The target is a thioredoxin from Dialister, and the site around its active-site cysteines poses a mixed chemical problem. A binder has to cover an exposed tryptophan and nearby tyrosines while also accommodating charged side chains and backbone groups that would otherwise hydrogen-bond to water.

Target sequence: MIQPIKGVEKVNEVISGGNVIIGVSAPWCGYCRRLRPILEKISEEIDVPIYGLNFDEDQAVAEKYEVDTIPTLLFFRDGKPVDSIVGYGNVGYSELMEFVNKNNVK

Starting nanobody: QLQLVESGGGLVQAGGSLRLSCTASGSTEVMGWFRQGPGKEREFVAVIYVGSGDTYYVDSVKGRFTISRDNAKNTLYLQMNSLKSEDTAVYYCAASESAIGIKFYWGKGTRVTVSS

Predicted complex (target, then binder):
């Protein structure tokens, strides 16, 4: 299950330890709407927590991590950004699982 | 610089209707309406994707509001029916030159007041 978060302070709390994914999206975003059910399924299959950030409500976080397109998944390890993927076009279940698996290391 | 000019706001009785218009000065890939009510954050209302014609709405306005676009006039519309006091807000026209980018250009807004 993807948990919503808002604000730089909350983001800093959830990414502080271990592997964490932040998904940046918006309710108006067509690609985001198509990707959401895929991400919900993945979130139940992996041991990396996925948090959802609404760009319209939290532009400061998007600016901090240089998000210029949505949907974007940011992968963090121990508070540091390590990788990202933009979830449009041909990005689906297989591509997202590959992204998670290559980054989900210790 | 993309310019957006809204019109059509005003005072209306609950249950009534209003039609908002917005004219864009250049090419757009996505156009939409957002609103900000008293003491609230700006929220998404409706969007239309120019190429596909796809539309999306916030749940609270589904069945009451209709977004549409006149391609020849580069004009966006929002037909608002069955208005409720909670629809009172400043309504902003927004547009992007990219279907996936997060950069929107914004109009100055038009005020809609729904009285009981």
């Amino acid at each position: 299950m993807i948990q919503p978060i808002k604000g730089v302070e909350k983001v800093n709390e959830v990414i502080s330890g271990g592997n964490v994914i932040i998904g940046v999206s918006a309710p108006w975003c067509g690609y985001c709407r198509r990707l959401r059910p895929i991400l919900e399924k993945i979130s139940e299959e992996i041991d990396v927590p996925i948090y959802g950030l609404n760009f319209d409500e939290d532009q400061a976080v998007a600016e901090k991590y240089e998000v210029d397109t949505i949907p974007t998944l940011l992968f963090f390890r121990d508070g540091k950004p390590v990788d990202s993927i933009v979830g449009y076009g041909n990005v689906g279940y297989s591509e997202l699982m590959e992204f998670v698996n290559k980054n989900n290391v210790k | 610089q993309l310019q957006l000019v809204e019109s059509g706001g005003g005072l209306v009785q609950a249950g009534g209707s209003l039609r908002l218009s917005c004219t864009a000065s250049g090419s757009t890939e996505v156009m939409g309406w957002f609103r900000q009510g008293p003491g609230k954050e700006r929220e998404f209302v409706a969007v239309i994707y120019v190429g596909s014609g796809d539309t999306y709405y916030v749940d609270s306005v589904k069945g009451r509001f209709t977004i549409s676009r006149d391609n020849a006039k580069n004009t966006l519309y929002l037909q608002m029916n069955s208005l409720k006091s909670e629809d009172t807000a400043v309504y902003y026209c927004a547009a992007s030159e990219s279907a996936i980018g997060i950069k929107f250009y914004w109009g100055k807004g038009t005020r809609v007041t729904v009285s009981s």

All structures and binding effects here are computed, and none has been measured. Numbering runs sequentially along each chain and follows no antibody scheme.

At the start, binder Phe34, Phe44, Val47 and Phe104 gather around target Trp28, while binder Ile100 and Ile102 pair their backbones with target Ile70 and Asp68, respectively. Each mutant is built on the best design so far and compared with it.

For Y49F/I102L, predicted affinity is down. Phenylalanine lacks the hydroxyl with which binder Tyr49 hydrogen-bonds to the backbone of target Trp28 and Gly30. Leucine moves the branch point of binder Ile102, which rests against target Phe55, Asp68, Thr69 and Ile70. The mutant has no reliable pose, and either change could be responsible.

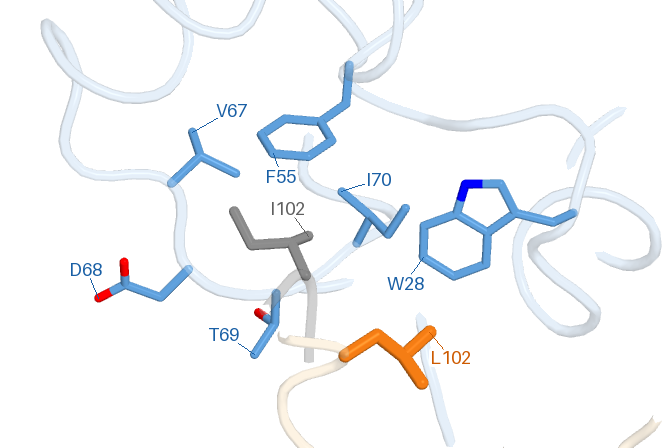
I102L on the earlier pose, with the old side chain gray, the new one orange, and target residues including Phe55 and Ile70 blue. Each close-up shows one of several predicted models, with close polar atoms joined by dashes; only those that persist from model to model count as bonds in the text.

Y49V/G101L seems unfavorable to predicted binding. Valine cannot make the hydrogen bonds of binder Tyr49, and leucine adds bulk where binder Gly101 only grazes target Trp28, Asp68 and Thr69. Light contact at a glycine need not mean there is room to spare.

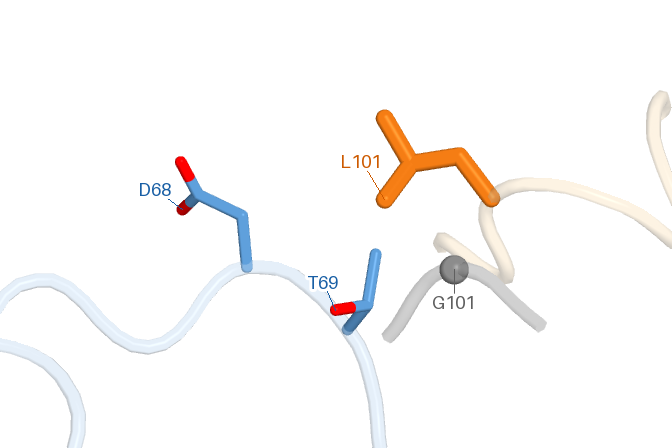
G101L on the earlier pose, beside target Asp68 and Thr69.

With V47L/Y49D in place, the target is predicted to be engaged less well. Leucine lengthens a binder side chain already touching target Trp28. Aspartate, normally ionized, cannot replace tyrosine as a hydrogen-bond donor and is costly to bury.

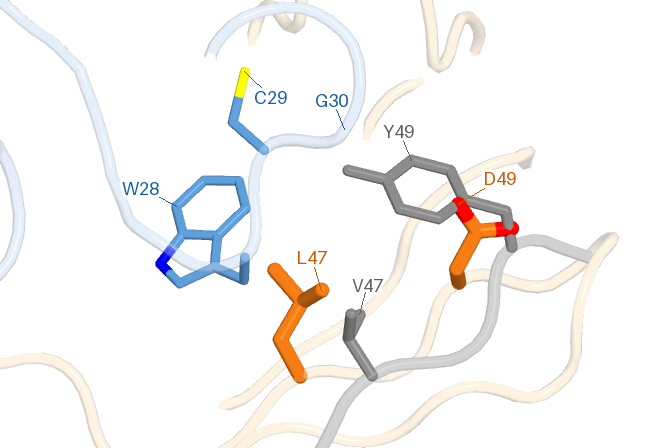
V47L/Y49D near target Trp28, Cys29 and Gly30.

Given Y49W/Y56M, the binder is expected to hold the target more loosely. Tryptophan keeps binder position 49 aromatic but puts its donor elsewhere, while methionine removes the ring that binder Tyr56 lays against target Gly30 and Arg33.

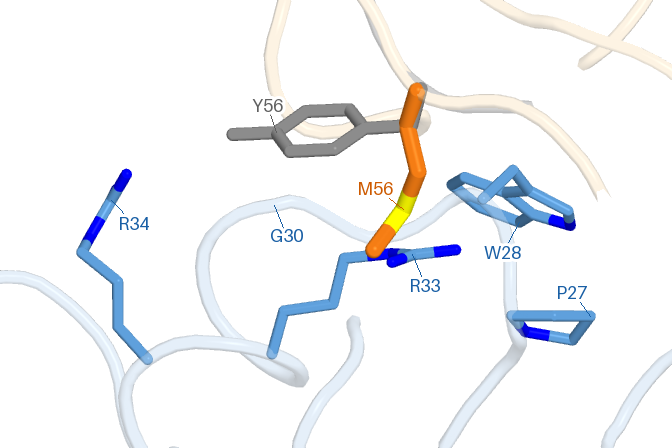
Y56M on the earlier pose, near target Trp28, Gly30 and Arg33.

The computed affinity of G101R/I102L probably sinks below that of the starting design. Both changes fall in the binder loop running along target Asp68 and Thr69, where altered bulk may disturb the backbone pairing.

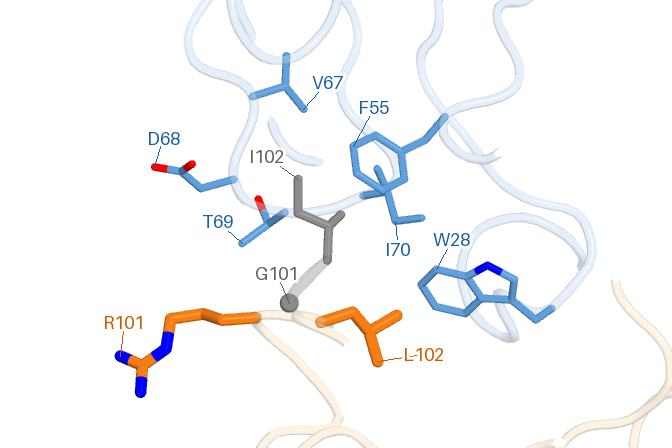
G101R/I102L on the earlier pose, near target Phe55, Asp68 and Thr69.

Y56Q/I102V weakens predicted binding. Glutamine gives up the binder's aromatic contact with target Gly30 and Arg33, and valine offers one carbon less to the patch around target Phe55 and Ile70. Poorer packing is a plausible cause.

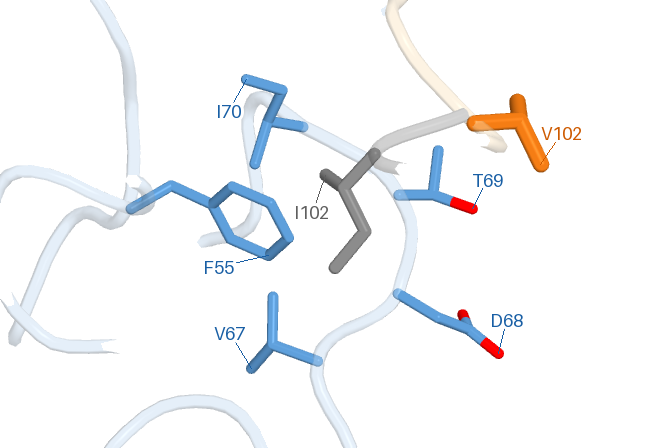
I102V beside target Phe55, Asp68 and Ile70.

For Y49F/I100Y, the affinity prediction points down. The hydroxyl of binder Tyr49 goes again, and a large ring replaces binder Ile100 among target Tyr31, Thr69 and Tyr88. Aromatic neighbors might seem inviting, but no dependable pose emerges.

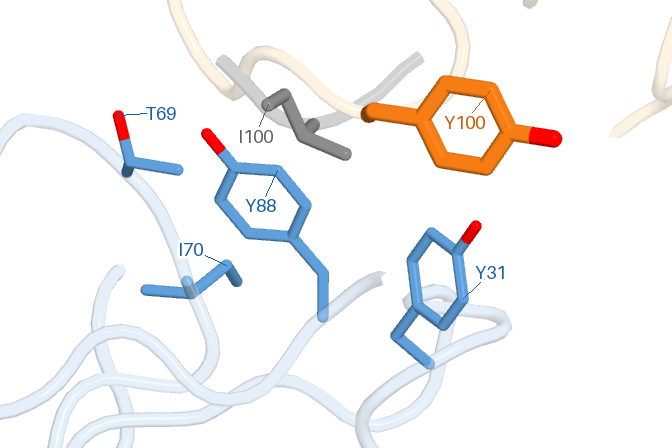
I100Y among target Tyr31, Thr69, Ile70 and Tyr88.

Y56N/I102K appears unfavorable to modelled binding. Asparagine offers target Gly30 and Arg33 less surface than tyrosine does. Lysine brings a charge near target Asp68, but also toward the nonpolar Phe55 and Ile70, where shedding water could be expensive.

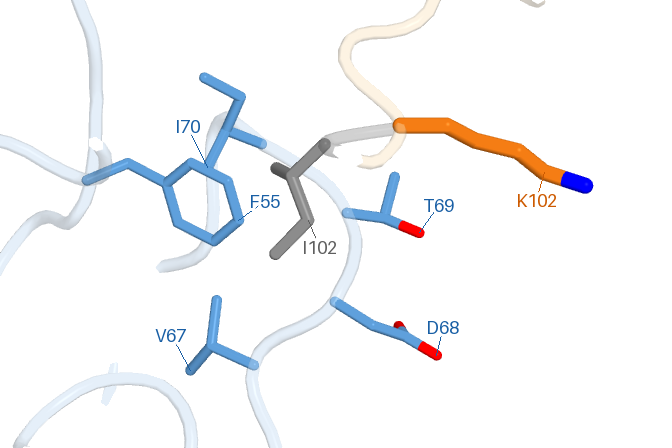
I102K near target Phe55, Asp68 and Ile70.

With I100P/F104L in place, the target is predicted to be engaged better, and both changes carry forward. Proline has no backbone NH, and binder position 100 loses its hydrogen bond to target Ile70, keeping only its packing against Tyr88. Binder Leu104 still touches target Trp28.

The pose also shifts. Binder Glu29 and Arg42 gain hydrogen bonds to target Tyr31 and Gln59, respectively, and binder Phe44 trades target Pro27 for Asp56. Binder Tyr56 leaves target Gly30, and binder Ile102 leaves target Phe55. The benefit may come from this reseating, though neither change can be credited alone.

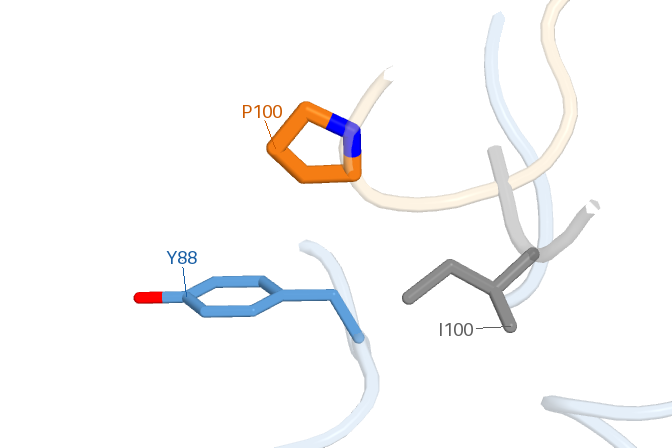
I100P beside target Tyr88, with the old binder laid onto the new pose.

Given P100D/K103R, the binder is expected to hold the target far more loosely. Aspartate replaces the rigid proline against target Tyr88. Binder Lys103 lies along target Asp68 and Thr69 and forms a salt bridge with Asp68; arginine keeps the charge, but its broad, flat end may fit differently.

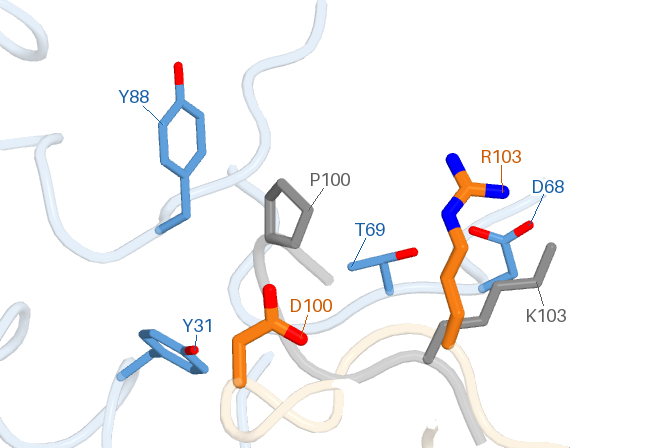
P100D/K103R on the earlier pose, near target Asp68, Thr69 and Tyr88.

The computed affinity of Y49R/G101R probably falls far below that of the best design so far. Binder Tyr49 still hydrogen-bonds to the target backbone in the shifted pose, and a flexible arginine may be a poor substitute. The other arginine could crowd target Tyr31, Thr69 and Ile70, which the glycine only brushes.

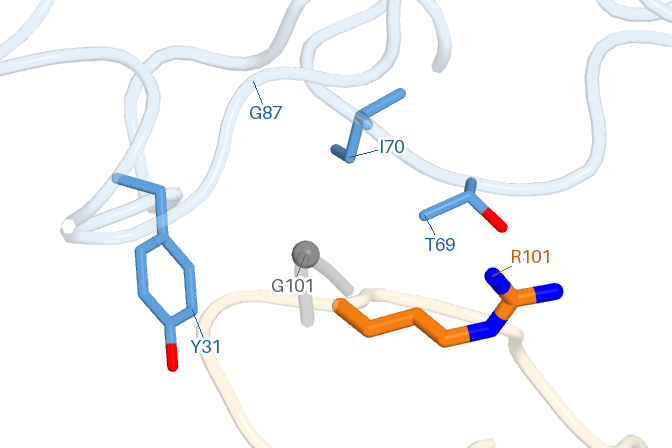
G101R on the earlier pose, near target Tyr31, Thr69 and Ile70.

Y56T/L104F weakens predicted binding. Binder Tyr56 now rests on target Trp28 and hydrogen-bonds to Arg33, whereas threonine only leans on Arg33. The restored binder Phe104 contacts target Trp28, and the pose moves again, undoing the gains at binder Glu29, Arg42 and Phe44. New contacts, including a salt bridge from binder Asp54 to target Arg34, apparently do not compensate.

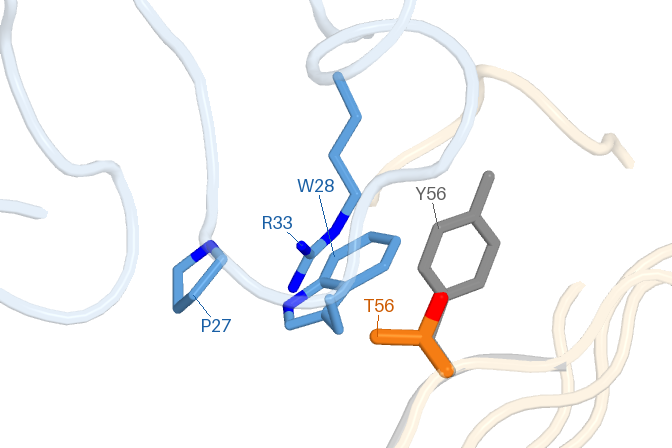
Y56T near target Pro27, Trp28 and Arg33, with the old binder laid onto the new pose.

For G101R/K103R, predicted affinity is sharply down. The binder loop receives two bulky cations near target Thr69, replacing both its glycine and the lysine paired with target Asp68. Crowding is plausible, but there is no trustworthy pose to confirm it.

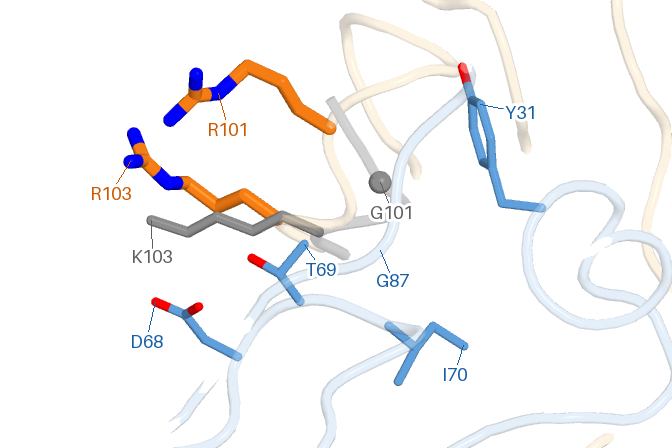
G101R/K103R on the earlier pose, near target Tyr31, Asp68 and Thr69.

Y49S/Y56I seems strongly unfavorable to predicted binding. Serine keeps a hydroxyl at binder position 49 but is probably too short to reach the target backbone. Isoleucine at binder position 56 has neither a ring for target Trp28 nor a polar group for Arg33.

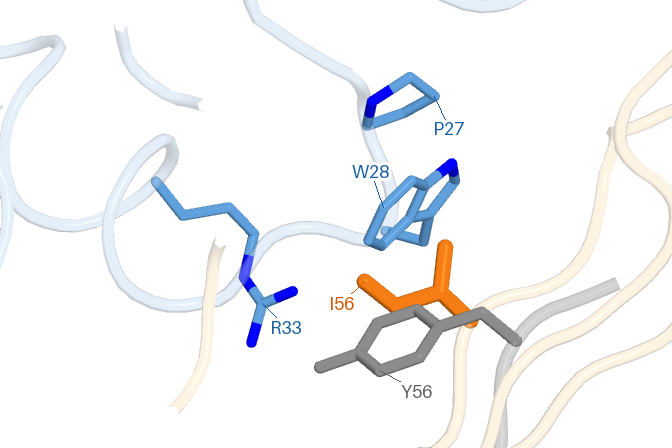
Y56I near target Pro27, Trp28 and Arg33.

With Y56W/A99G in place, modelled engagement improves, and this becomes the best design so far. Binder Trp56 lies against target Trp28 and Arg33, exchanging the tyrosine's hydrogen bond for a broader aromatic face. Binder Gly99 only skims target Tyr31, as alanine does, so any contribution may come through loop flexibility. Elsewhere, the bond from binder Arg42 to target Gln59 becomes a backbone hydrogen bond, and binder Ile102 loses its packing against target Ile70.

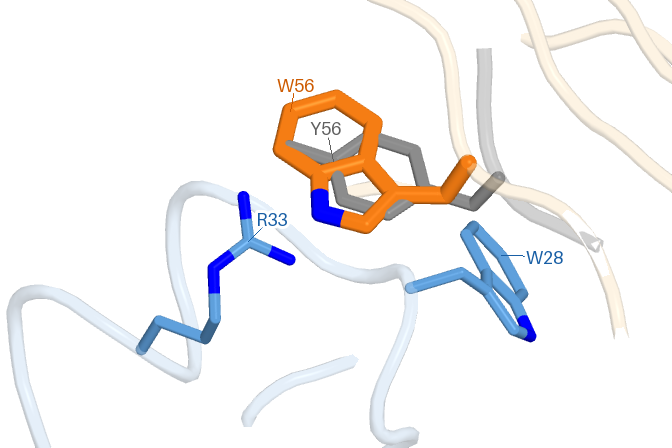
Y56W beside target Trp28 and Arg33.

Given S98Y/P100D, the binder is expected to hold the target more tightly, and both changes are kept. Binder Asp100 sits against target Tyr88, which the proline by now scarcely reaches, while binder Tyr98 makes no lasting target contact. Binder Val30 gains target Trp28, and binder Phe34 gains target Phe55 and Gln59. In exchange, binder Trp56 leaves target Arg33, binder Leu104 leaves target Trp28, and binder Arg42 loses its backbone bond.

These contacts do not fully explain the gain. P100D also appears in a far weaker mutant above, so its partner change or the surrounding sequence seems to matter.

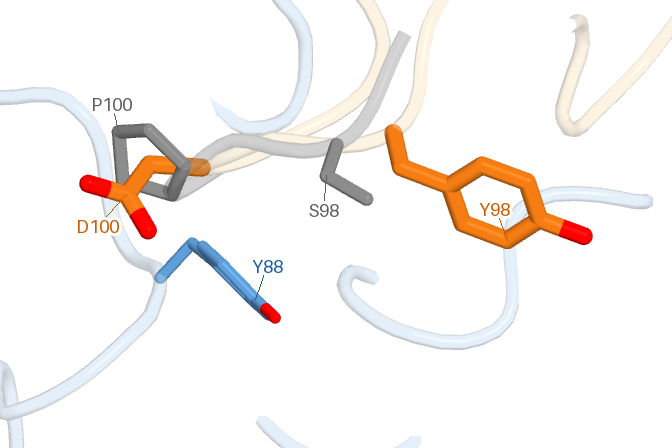
S98Y/P100D shown with target Tyr88.

The computed affinity of W56I/G99L probably drops far below that of the best design so far. Isoleucine takes the binder's indole away from target Trp28, while leucine adds bulk and restricts the loop near target Tyr31 and Tyr88.

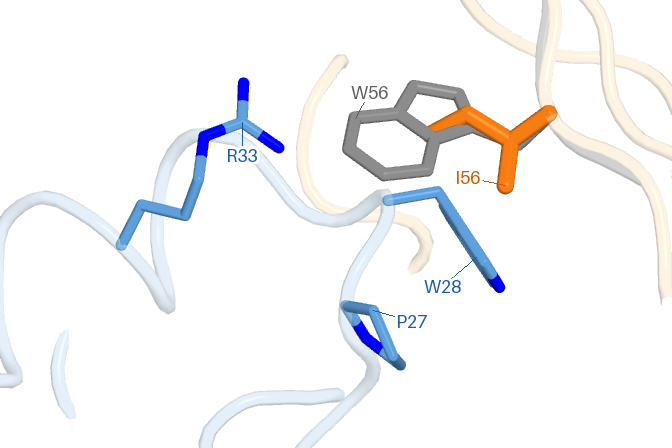
W56I on the earlier pose, near target Pro27, Trp28 and Arg33.

D100S/K103L greatly weakens predicted binding. Serine offers less surface to target Tyr88, and leucine cannot form the salt bridge to target Asp68. Leaving that carboxylate beside a hydrocarbon may be costly.

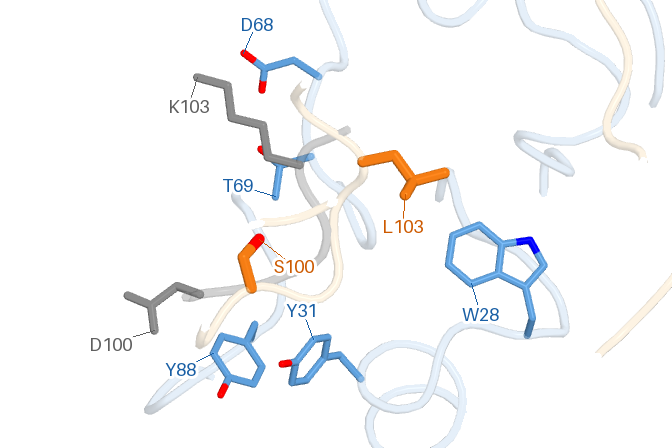
D100S/K103L on the earlier pose, near target Asp68, Thr69 and Tyr88.

For W56A/G101F, predicted affinity is steeply down. Alanine strips away the binder ring touching target Trp28, and phenylalanine must find room by target Tyr31, Thr69, Ile70 and Tyr88. The mutant may leave a gap in one place and overfill another.

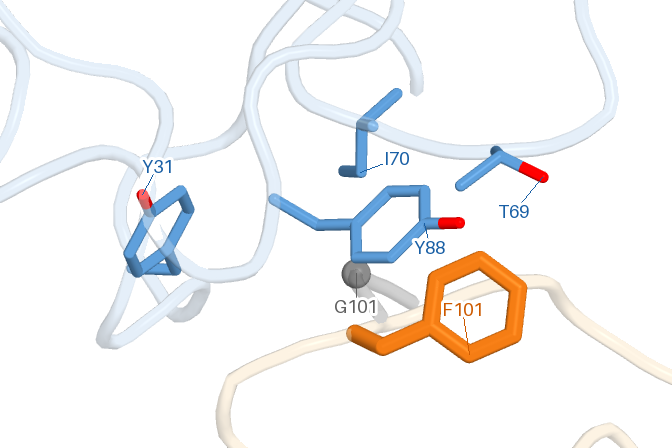
G101F among target Tyr31, Thr69, Ile70 and Tyr88.

The best design overall carries Y56W/S98Y/A99G/I100D/F104L. It has a confidently modelled interface and is predicted to bind far better than the starting nanobody.

Final sequence: QLQLVESGGGLVQAGGSLRLSCTASGSTEVMGWFRQGPGKEREFVAVIYVGSGDTWYVDSVKGRFTISRDNAKNTLYLQMNSLKSEDTAVYYCAASEYGDGIKLYWGKGTRVTVSS

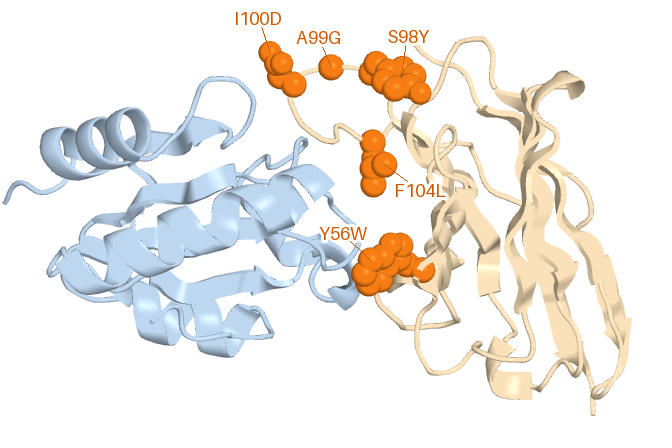
The final complex, with the target pale blue, the binder pale orange and the side chains that differ from the start as orange spheres.

The predictions favor a nonpolar, largely aromatic enclosure for target Trp28, supplied by binder Val30, Phe44, Val47, Tyr49, Trp56 and Ile102, with binder Phe34 and Leu104 covering target Phe55. Polar contacts complete the fit: binder Tyr49 to the backbone of target Trp28 and Gly30, binder Glu29 to target Tyr31, binder Arg42 to target Gln59, and binder Lys103 to target Asp68. Binder Phe44 and Ile102 also pair their backbones with target Asp56 and Ile70, respectively.

Because every mutant carries two changes, preferences at single positions remain inferences. On the binder, the predictions favor tyrosine at 49, a large aromatic at 56, glycine at 99 and 101, isoleucine at 102, lysine at 103 and leucine at 104. Position 100 can meet target Tyr88 with proline or aspartate, depending on context. They argue against replacing binder Tyr49 or Lys103, even conservatively, against removing the ring at 56, and against putting bulky side chains at 99 or 101.